A minibinder against a YokE-like PH domain

The target was a YokE-like PH domain-containing protein from Chitinophaga, and the sequence used may represent one domain of it. Its binding site took in a strand, the long loop that follows it, and one face of a nearby helix.

Target sequence: MIQHEIKPSILLSIFKRKGGEGLLTRIIYESNDQTYVNQLALLEPTESALICCRQDESNWVLLTDKRILEQKGAALFSLYFTEMADVTLALRGEQTENGPPKGNFTRLKLKDKQDKEYIISVEAGASFQGLLQVLHYIIGKK

Starting binder, 85 residues: SRIRREVRRVLARLSERFPGLFARLPRSAADDVADAAEERYAASGGGIPPASIIAPILLRFLSMYADDEEEIERLRRDIARLLFS

Computed backbone of the complex, before any changes:
Amino acid sequence: MIQHEIKPSILLSIFKRKGGEGLLTRIIYESNDQTYVNQLALLEPTESALICCRQDESNWVLLTDKRILEQKGAALFSLYFTEMADVTLALRGEQTENGPPKGNFTRLKLKDKQDKEYIISVEAGASFQGLLQVLHYIIGKK
Amino acid sequence: SRIRREVRRVLARLSERFPGLFARLPRSAADDVADAAEERYAASGGGIPPASIIAPILLRFLSMYADDEEEIERLRRDIARLLFS
């Protein structure tokens, strides 16, 4: 079911304009990219992978046109945009950093429609900002 | 709590001067900032003034939604005025 025809091109445009790729965070241009074969294997036939932050094969975050997924060790998390109610910065438990550190964040706090919270860990910097803004767009479109 | 009230007061005043930025904030922004500030204040044992705890958390949070460095500097000045005047 596609509740809000969210166009991959719009999501990628927001990501590029508001953020950009990082060291670990890359746009997936090919549906058969061998770098992401294990991530791509998890997707539904009509689901398009868009952006992946990949530390290794057991630690990654994948944004698709339908959901956000995270593997953290053995644990696999998945949250469809249709169930996502909010996204914000994870401020509690943050270490103090020198200066006003735009781009220092590494944790997104997601909330589903049942008010359950999830912490997703990604690379700091421009790509974090891009992912944050893409998720805000998705939530605001609903 | 007193910290939560101060965070909400400052956010309300900032929303008047930064309407575009505030339109992009998550719905939980006030609660997120307040929760973090309360946590830090409790960890300090009440030894740090609330304004000194709120200001950096608020600036760091709002800067992620600012358009450019000029807007961040305007935020910095207004936050300082509202909390340290």

Nothing here rests on a binding measurement; every structure and every effect was predicted.

At the start, the binder's third helix and the loop before it lay along the target's D86 to G93. Its fourth helix met the target's L89 and L91, loop residues E94, P101 and F105, and the helix bearing L132 and H136. Each candidate was made from the current lead and compared with it. All substitutions were in the binder.

The first candidate carried R24→G, and the predicted effect was positive. Both arginine and glycine only grazed the target's H136, while the binder's M64 lost its packing against L132. These contacts did not explain the gain, though glycine may have suited the end of the second helix. This became the current lead.

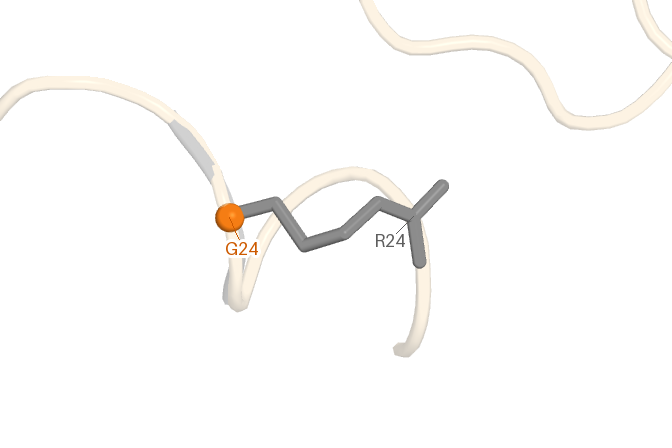
R24→G, with the old side chain gray and the new one orange; target residues, blue in the close-ups, are too distant to appear here. Here and below, any dashes link polar atoms that lie close in one sampled model; the text follows the consensus of the predictions, so the two can differ.

With A36→P, the binder was expected to be much weaker. The alanine had rested against the target's L91, and the candidate could not be placed on the target with confidence. Proline lacks a backbone NH and may have disturbed the third helix in this sequence context.

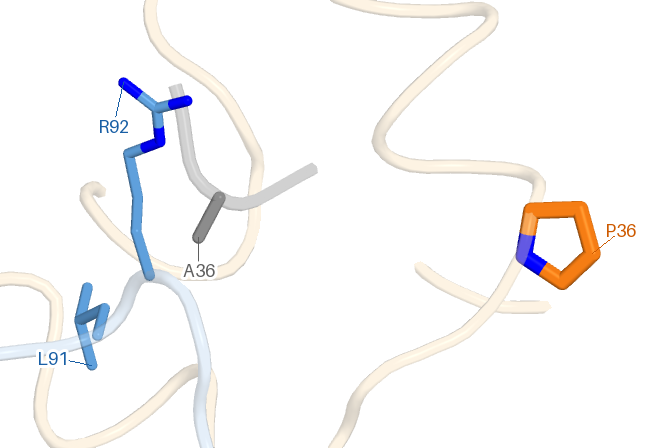
A36→P overlaid on the lead's pose, beside target L91 and R92.

R27→F + D35→E + M64→R had a strongly negative predicted effect, leaving no reliable binding mode. The binder's R27 and D35 had only brushed the target, but M64 had packed among the target's L89, F105, F128 and Q129. A charge in that largely nonpolar pocket was a plausible cause, though it was not tested alone.

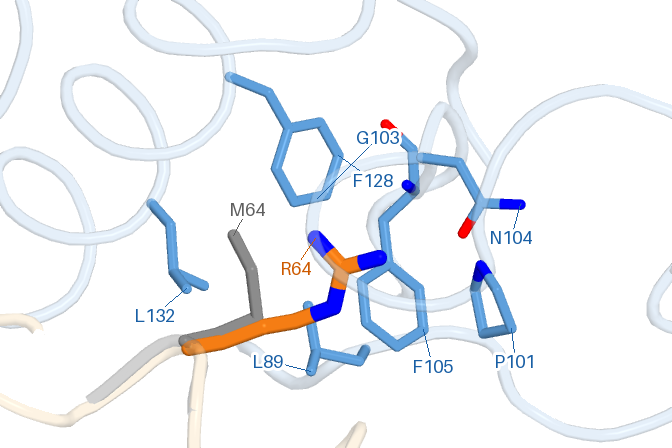
M64→R overlaid on the lead's pose, near target L89, F105, F128 and L132.

A much weaker binder was also predicted for R40→A + I57→N + F61→Q, whose position on the target was uncertain. The binder's F61 had covered the target's L89 and L91, with I57 just reaching L91 and R40 making no lasting contact. Polar amides would probably be poor partners for those leucines.

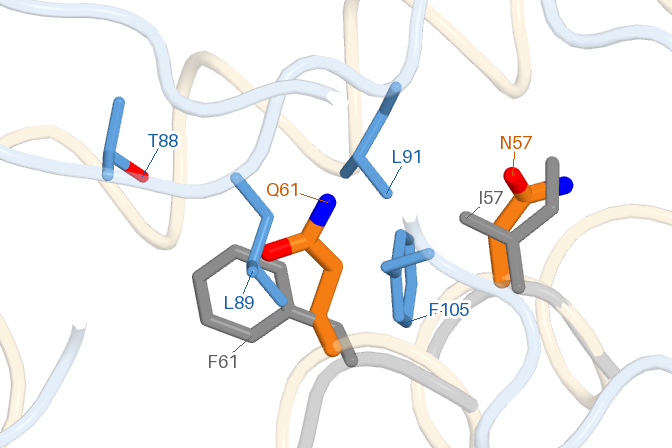
F61→Q and I57→N overlaid on the lead's pose, with target L89, L91 and F105.

For D32→W + D35→E + M64→F, the predicted effect was strongly negative, and no dependable complex emerged. The binder's D32 had formed a hydrogen bond with the target's T88 and a salt bridge with K109. Tryptophan could not supply that salt bridge, and either new aromatic ring may have crowded the interface.

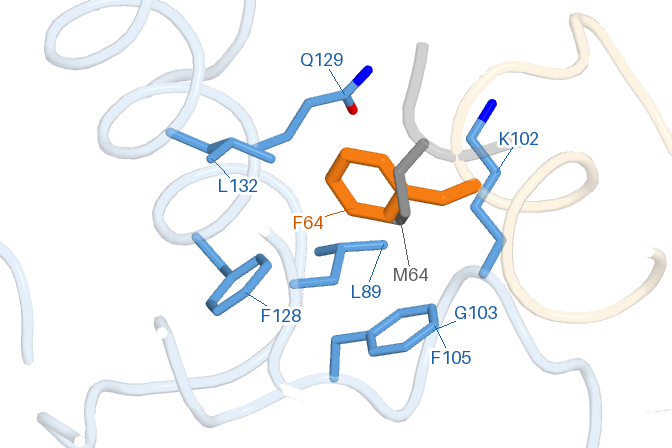
M64→F among target L89, F105, F128, Q129 and L132.

The candidate with P26→R + A36→R + E39→W was expected to bind far more weakly and had no well-defined placement. The binder's P26 had packed against the target's T88 and H136, and A36 against L91. Its E39 had paired with the target's R92 and hydrogen-bonded to the G93 backbone. Removing that acid while adding positive charge near R92 may have been unfavorable.

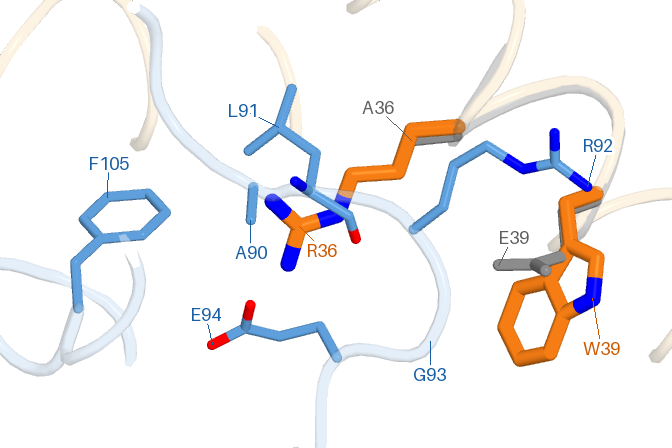
A36→R and E39→W overlaid on the lead's pose, along target L91, R92 and G93.

R60→A + F61→E + Y65→P gave a large negative predicted effect, with no credible docking. The binder's R60 had formed a salt bridge to the target's E94, F61 had covered the leucines, and Y65 had packed on L132 and H136 and hydrogen-bonded to the latter. All these side chains changed at once, and a proline entered the fourth helix, so no single cause could be identified.

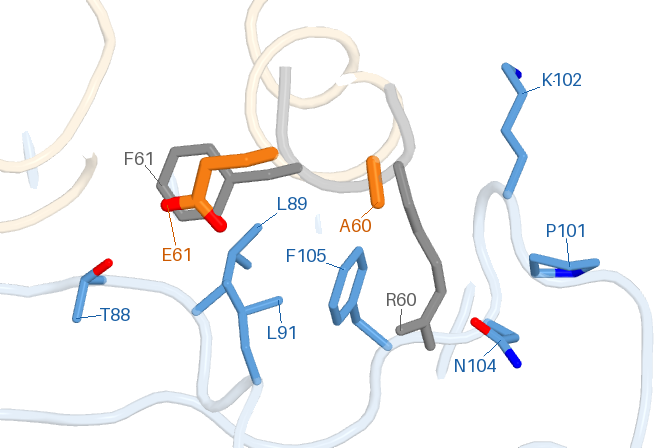
R60→A and F61→E overlaid on the lead's pose, near target L89, L91, P101 and F105.

D32→T + M64→V + E69→D was expected to be a stronger binder. Threonine kept the hydrogen bond to the target's T88, gave up the K109 salt bridge and gained packing on L91. Valine still met the target's L89 and F105 but no longer reached F128 or Q129, and position 69 made no persistent contact before or after. Compact, branched side chains seemed to suit this surface, although the credit could not be divided. The set was carried forward as the current lead.

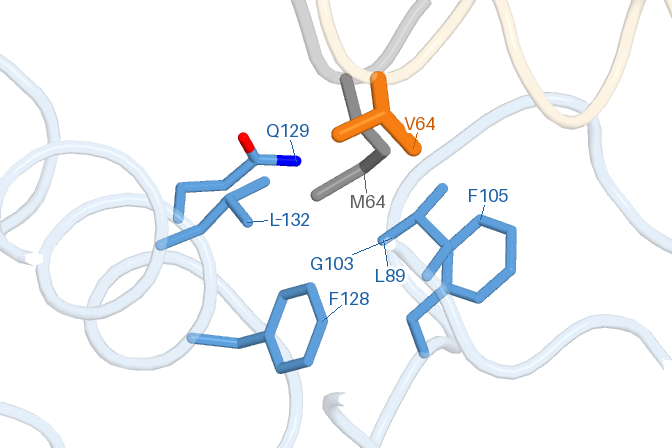
M64→V, with target L89, F105, F128 and Q129.

The predicted effect of P26→R + I57→L + F61→Q was strongly negative, and the binding mode was unresolved. Exchanging isoleucine for leucine was conservative, so the likelier costs were the loss of the binder's P26 against the target's H136 and of its F61 against L89 and L91.

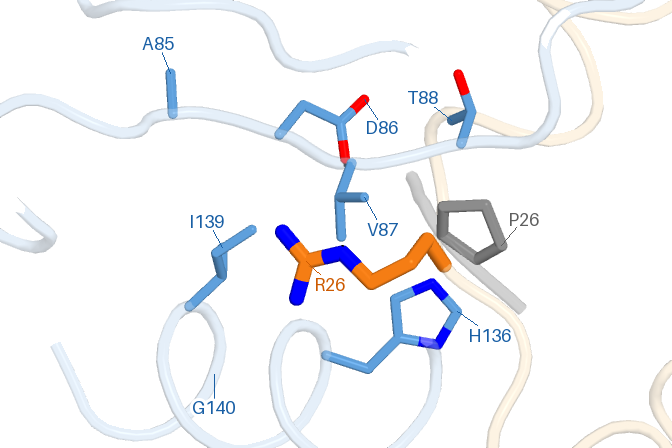
P26→R near target D86, T88 and H136.

I54→V + R60→K + S63→F was expected to be a weaker binder. Lysine kept the packing on the target's F105 but lost the salt bridge to E94, perhaps because it is shorter than arginine. Serine had packed on the target's P101 and hydrogen-bonded to its backbone, whereas phenylalanine only skimmed K102. The binder's position 54 stayed clear of the target.

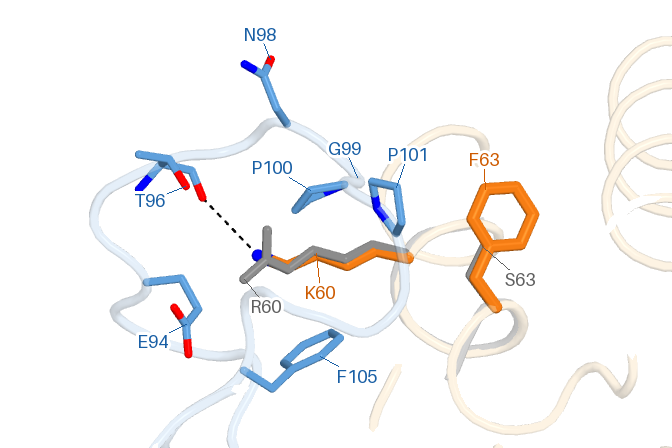
R60→K and S63→F, with target E94, P101 and F105.

Combining P26→F + R60→K + F61→Q produced a large negative predicted effect and no trustworthy pose. The lead's contacts with the target's H136, E94, L89 and L91 were all put at risk. Glutamine at binder position 61 again accompanied a large loss, which implicated it without isolating it.

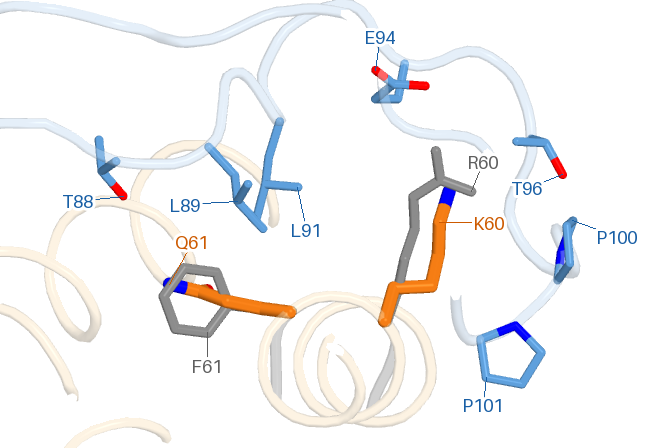
R60→K and F61→Q overlaid on the lead's pose, near target L89, L91 and E94.

S63→A alone was predicted to be neutral. Alanine gave up the hydrogen bond to the target's P101 backbone but packed against P101 and K102, and the binder's I72 also reached P101. The hydroxyl thus appeared dispensable when a small side chain remained. The current lead was kept.

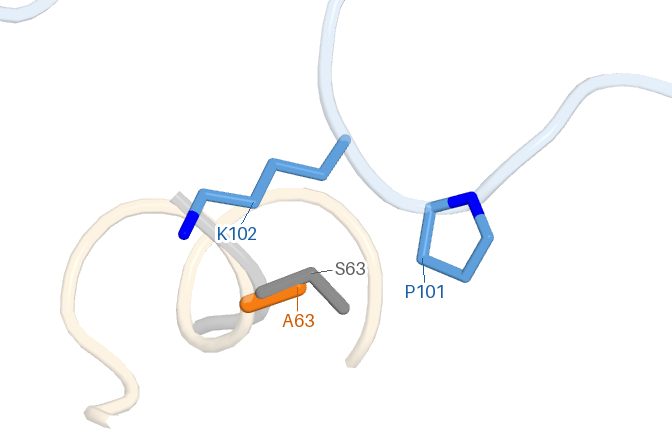
S63→A beside target P101 and K102.

R27→K likewise left predicted binding essentially unchanged and was not adopted. Arginine had made no stable contact in this lead, and lysine, with the same charge, only brushed the target's D86.

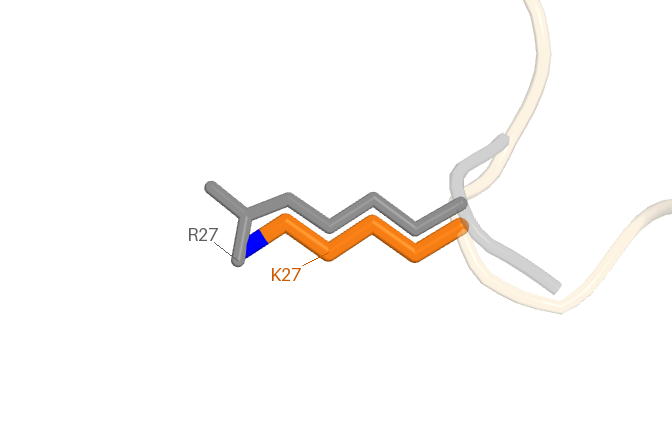
R27→K, with no target residue near enough to be shown.

A36→P, now made in the lead containing T32 and V64, was expected to give a much weaker binder. Where alanine had packed on the target's L91, proline made only glancing contact with L91 and R92. The binder's S63 gained packing on K102, but its E39 lost the hydrogen bond to the G93 backbone. The third helix may have been seated less well.

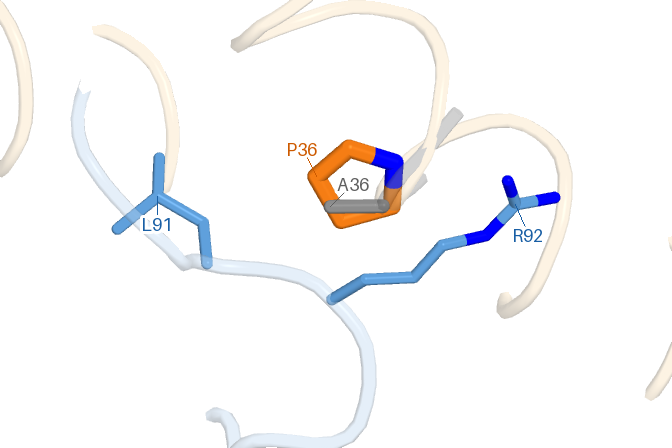
A36→P next to target L91 and R92.

For A36→T + R40→I + F61→L, the predicted effect was strongly negative, with no convincing placement. In this lead the binder's R40 had formed a salt bridge with the target's E97, which isoleucine could not make. The other substitutions reshaped the surface facing the target's L89 and L91, where hydrophobicity alone may not have sufficed.

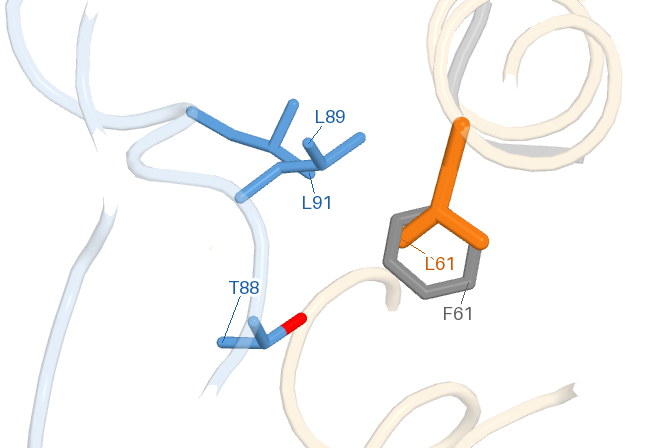
F61→L with target T88, L89 and L91.

Far weaker binding was predicted for V33→S + E39→D + I72→V, which also lacked a reliable pose. The binder's V33 had lain at the edge of the target's L91, and I72 against K102. Aspartate retained the charge of E39 but may have been too short to reach R92 and the G93 backbone.

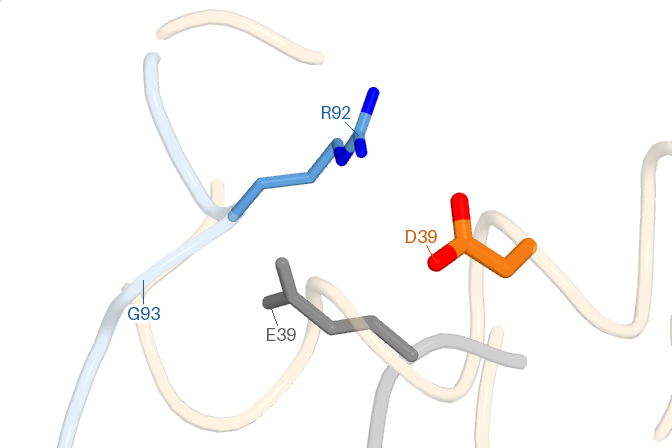
E39→D overlaid on the lead's pose, beside target R92 and G93.

R2→E + R27→K + A36→P had a positive predicted effect and became the current lead. Lysine hydrogen-bonded to the backbone of the target's A85, proline packed on L91 and R92, and the binder's T32 gained contact with L89. The binder's E39 again lost its bond to G93, and position 2 made no steady contact. On the same lead, R27→K alone had been neutral and A36→P alone very unfavorable, so the gain apparently depended on the combination or on R2→E. The contacts did not reveal how that remote substitution might act.

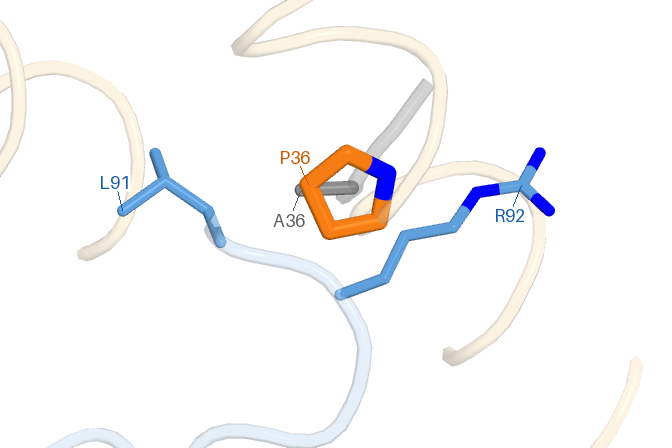
A36→P with target L91 and R92.

A30→L + S52→E + S63→A was expected to be a stronger binder and was adopted. Alanine packed on the target's P101, where serine had by then only grazed K102. The binder's K27 and S28 gained backbone hydrogen bonds to the target's D86, while its A66 lost one to K102. Positions 30 and 52 had no lasting target contact and may have acted through the binder's fold. Since S63→A had been neutral in an earlier lead, it could not be credited alone.

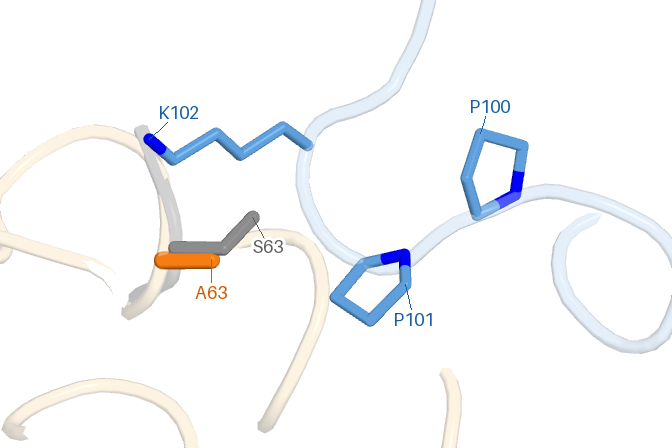
S63→A beside target P100, P101 and K102.

This last candidate was the best overall, with a confidently modelled interface and far stronger predicted binding than the start. It carried R2→E + R24→G + R27→K + A30→L + D32→T + A36→P + S52→E + S63→A + M64→V + E69→D, and its E39 once more hydrogen-bonded to the target's G93.

Final binder: SEIRREVRRVLARLSERFPGLFAGLPKSALDTVADPAEERYAASGGGIPPAEIIAPILLRFLAVYADDDEEIERLRRDIARLLFS

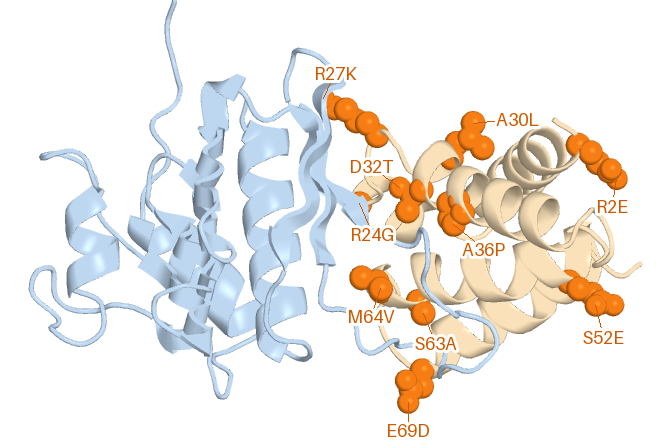
The final complex, with the target pale blue, the binder pale orange and side chains that differ from the start shown as orange spheres.

For this target, the predictions favored close nonpolar coverage of L89, L91 and F105, supplied by an aromatic ring at binder position 61 and compact side chains at 32 and 64, with threonine at 32 also hydrogen-bonding to T88. The binder's P26 and Y65 met the target's H136, and a small residue at 63 fitted against P101. Around this core, the favored designs had long charged side chains: R60 for the target's E94, R40 for E97, and E39 near R92 and G93. Backbone hydrogen bonds from binder residues 27 and 28 engaged the target's D86.

The predictions disfavored candidates that replaced P26 or F61, put arginine or phenylalanine at 64, put bulky rings at 32 or 63, or shortened E39 or R60. All of these came in groups of substitutions, so each individual role remained an inference. Proline at 36 was favored only in the company of E2 and K27, and was strongly disfavored as a lone substitution.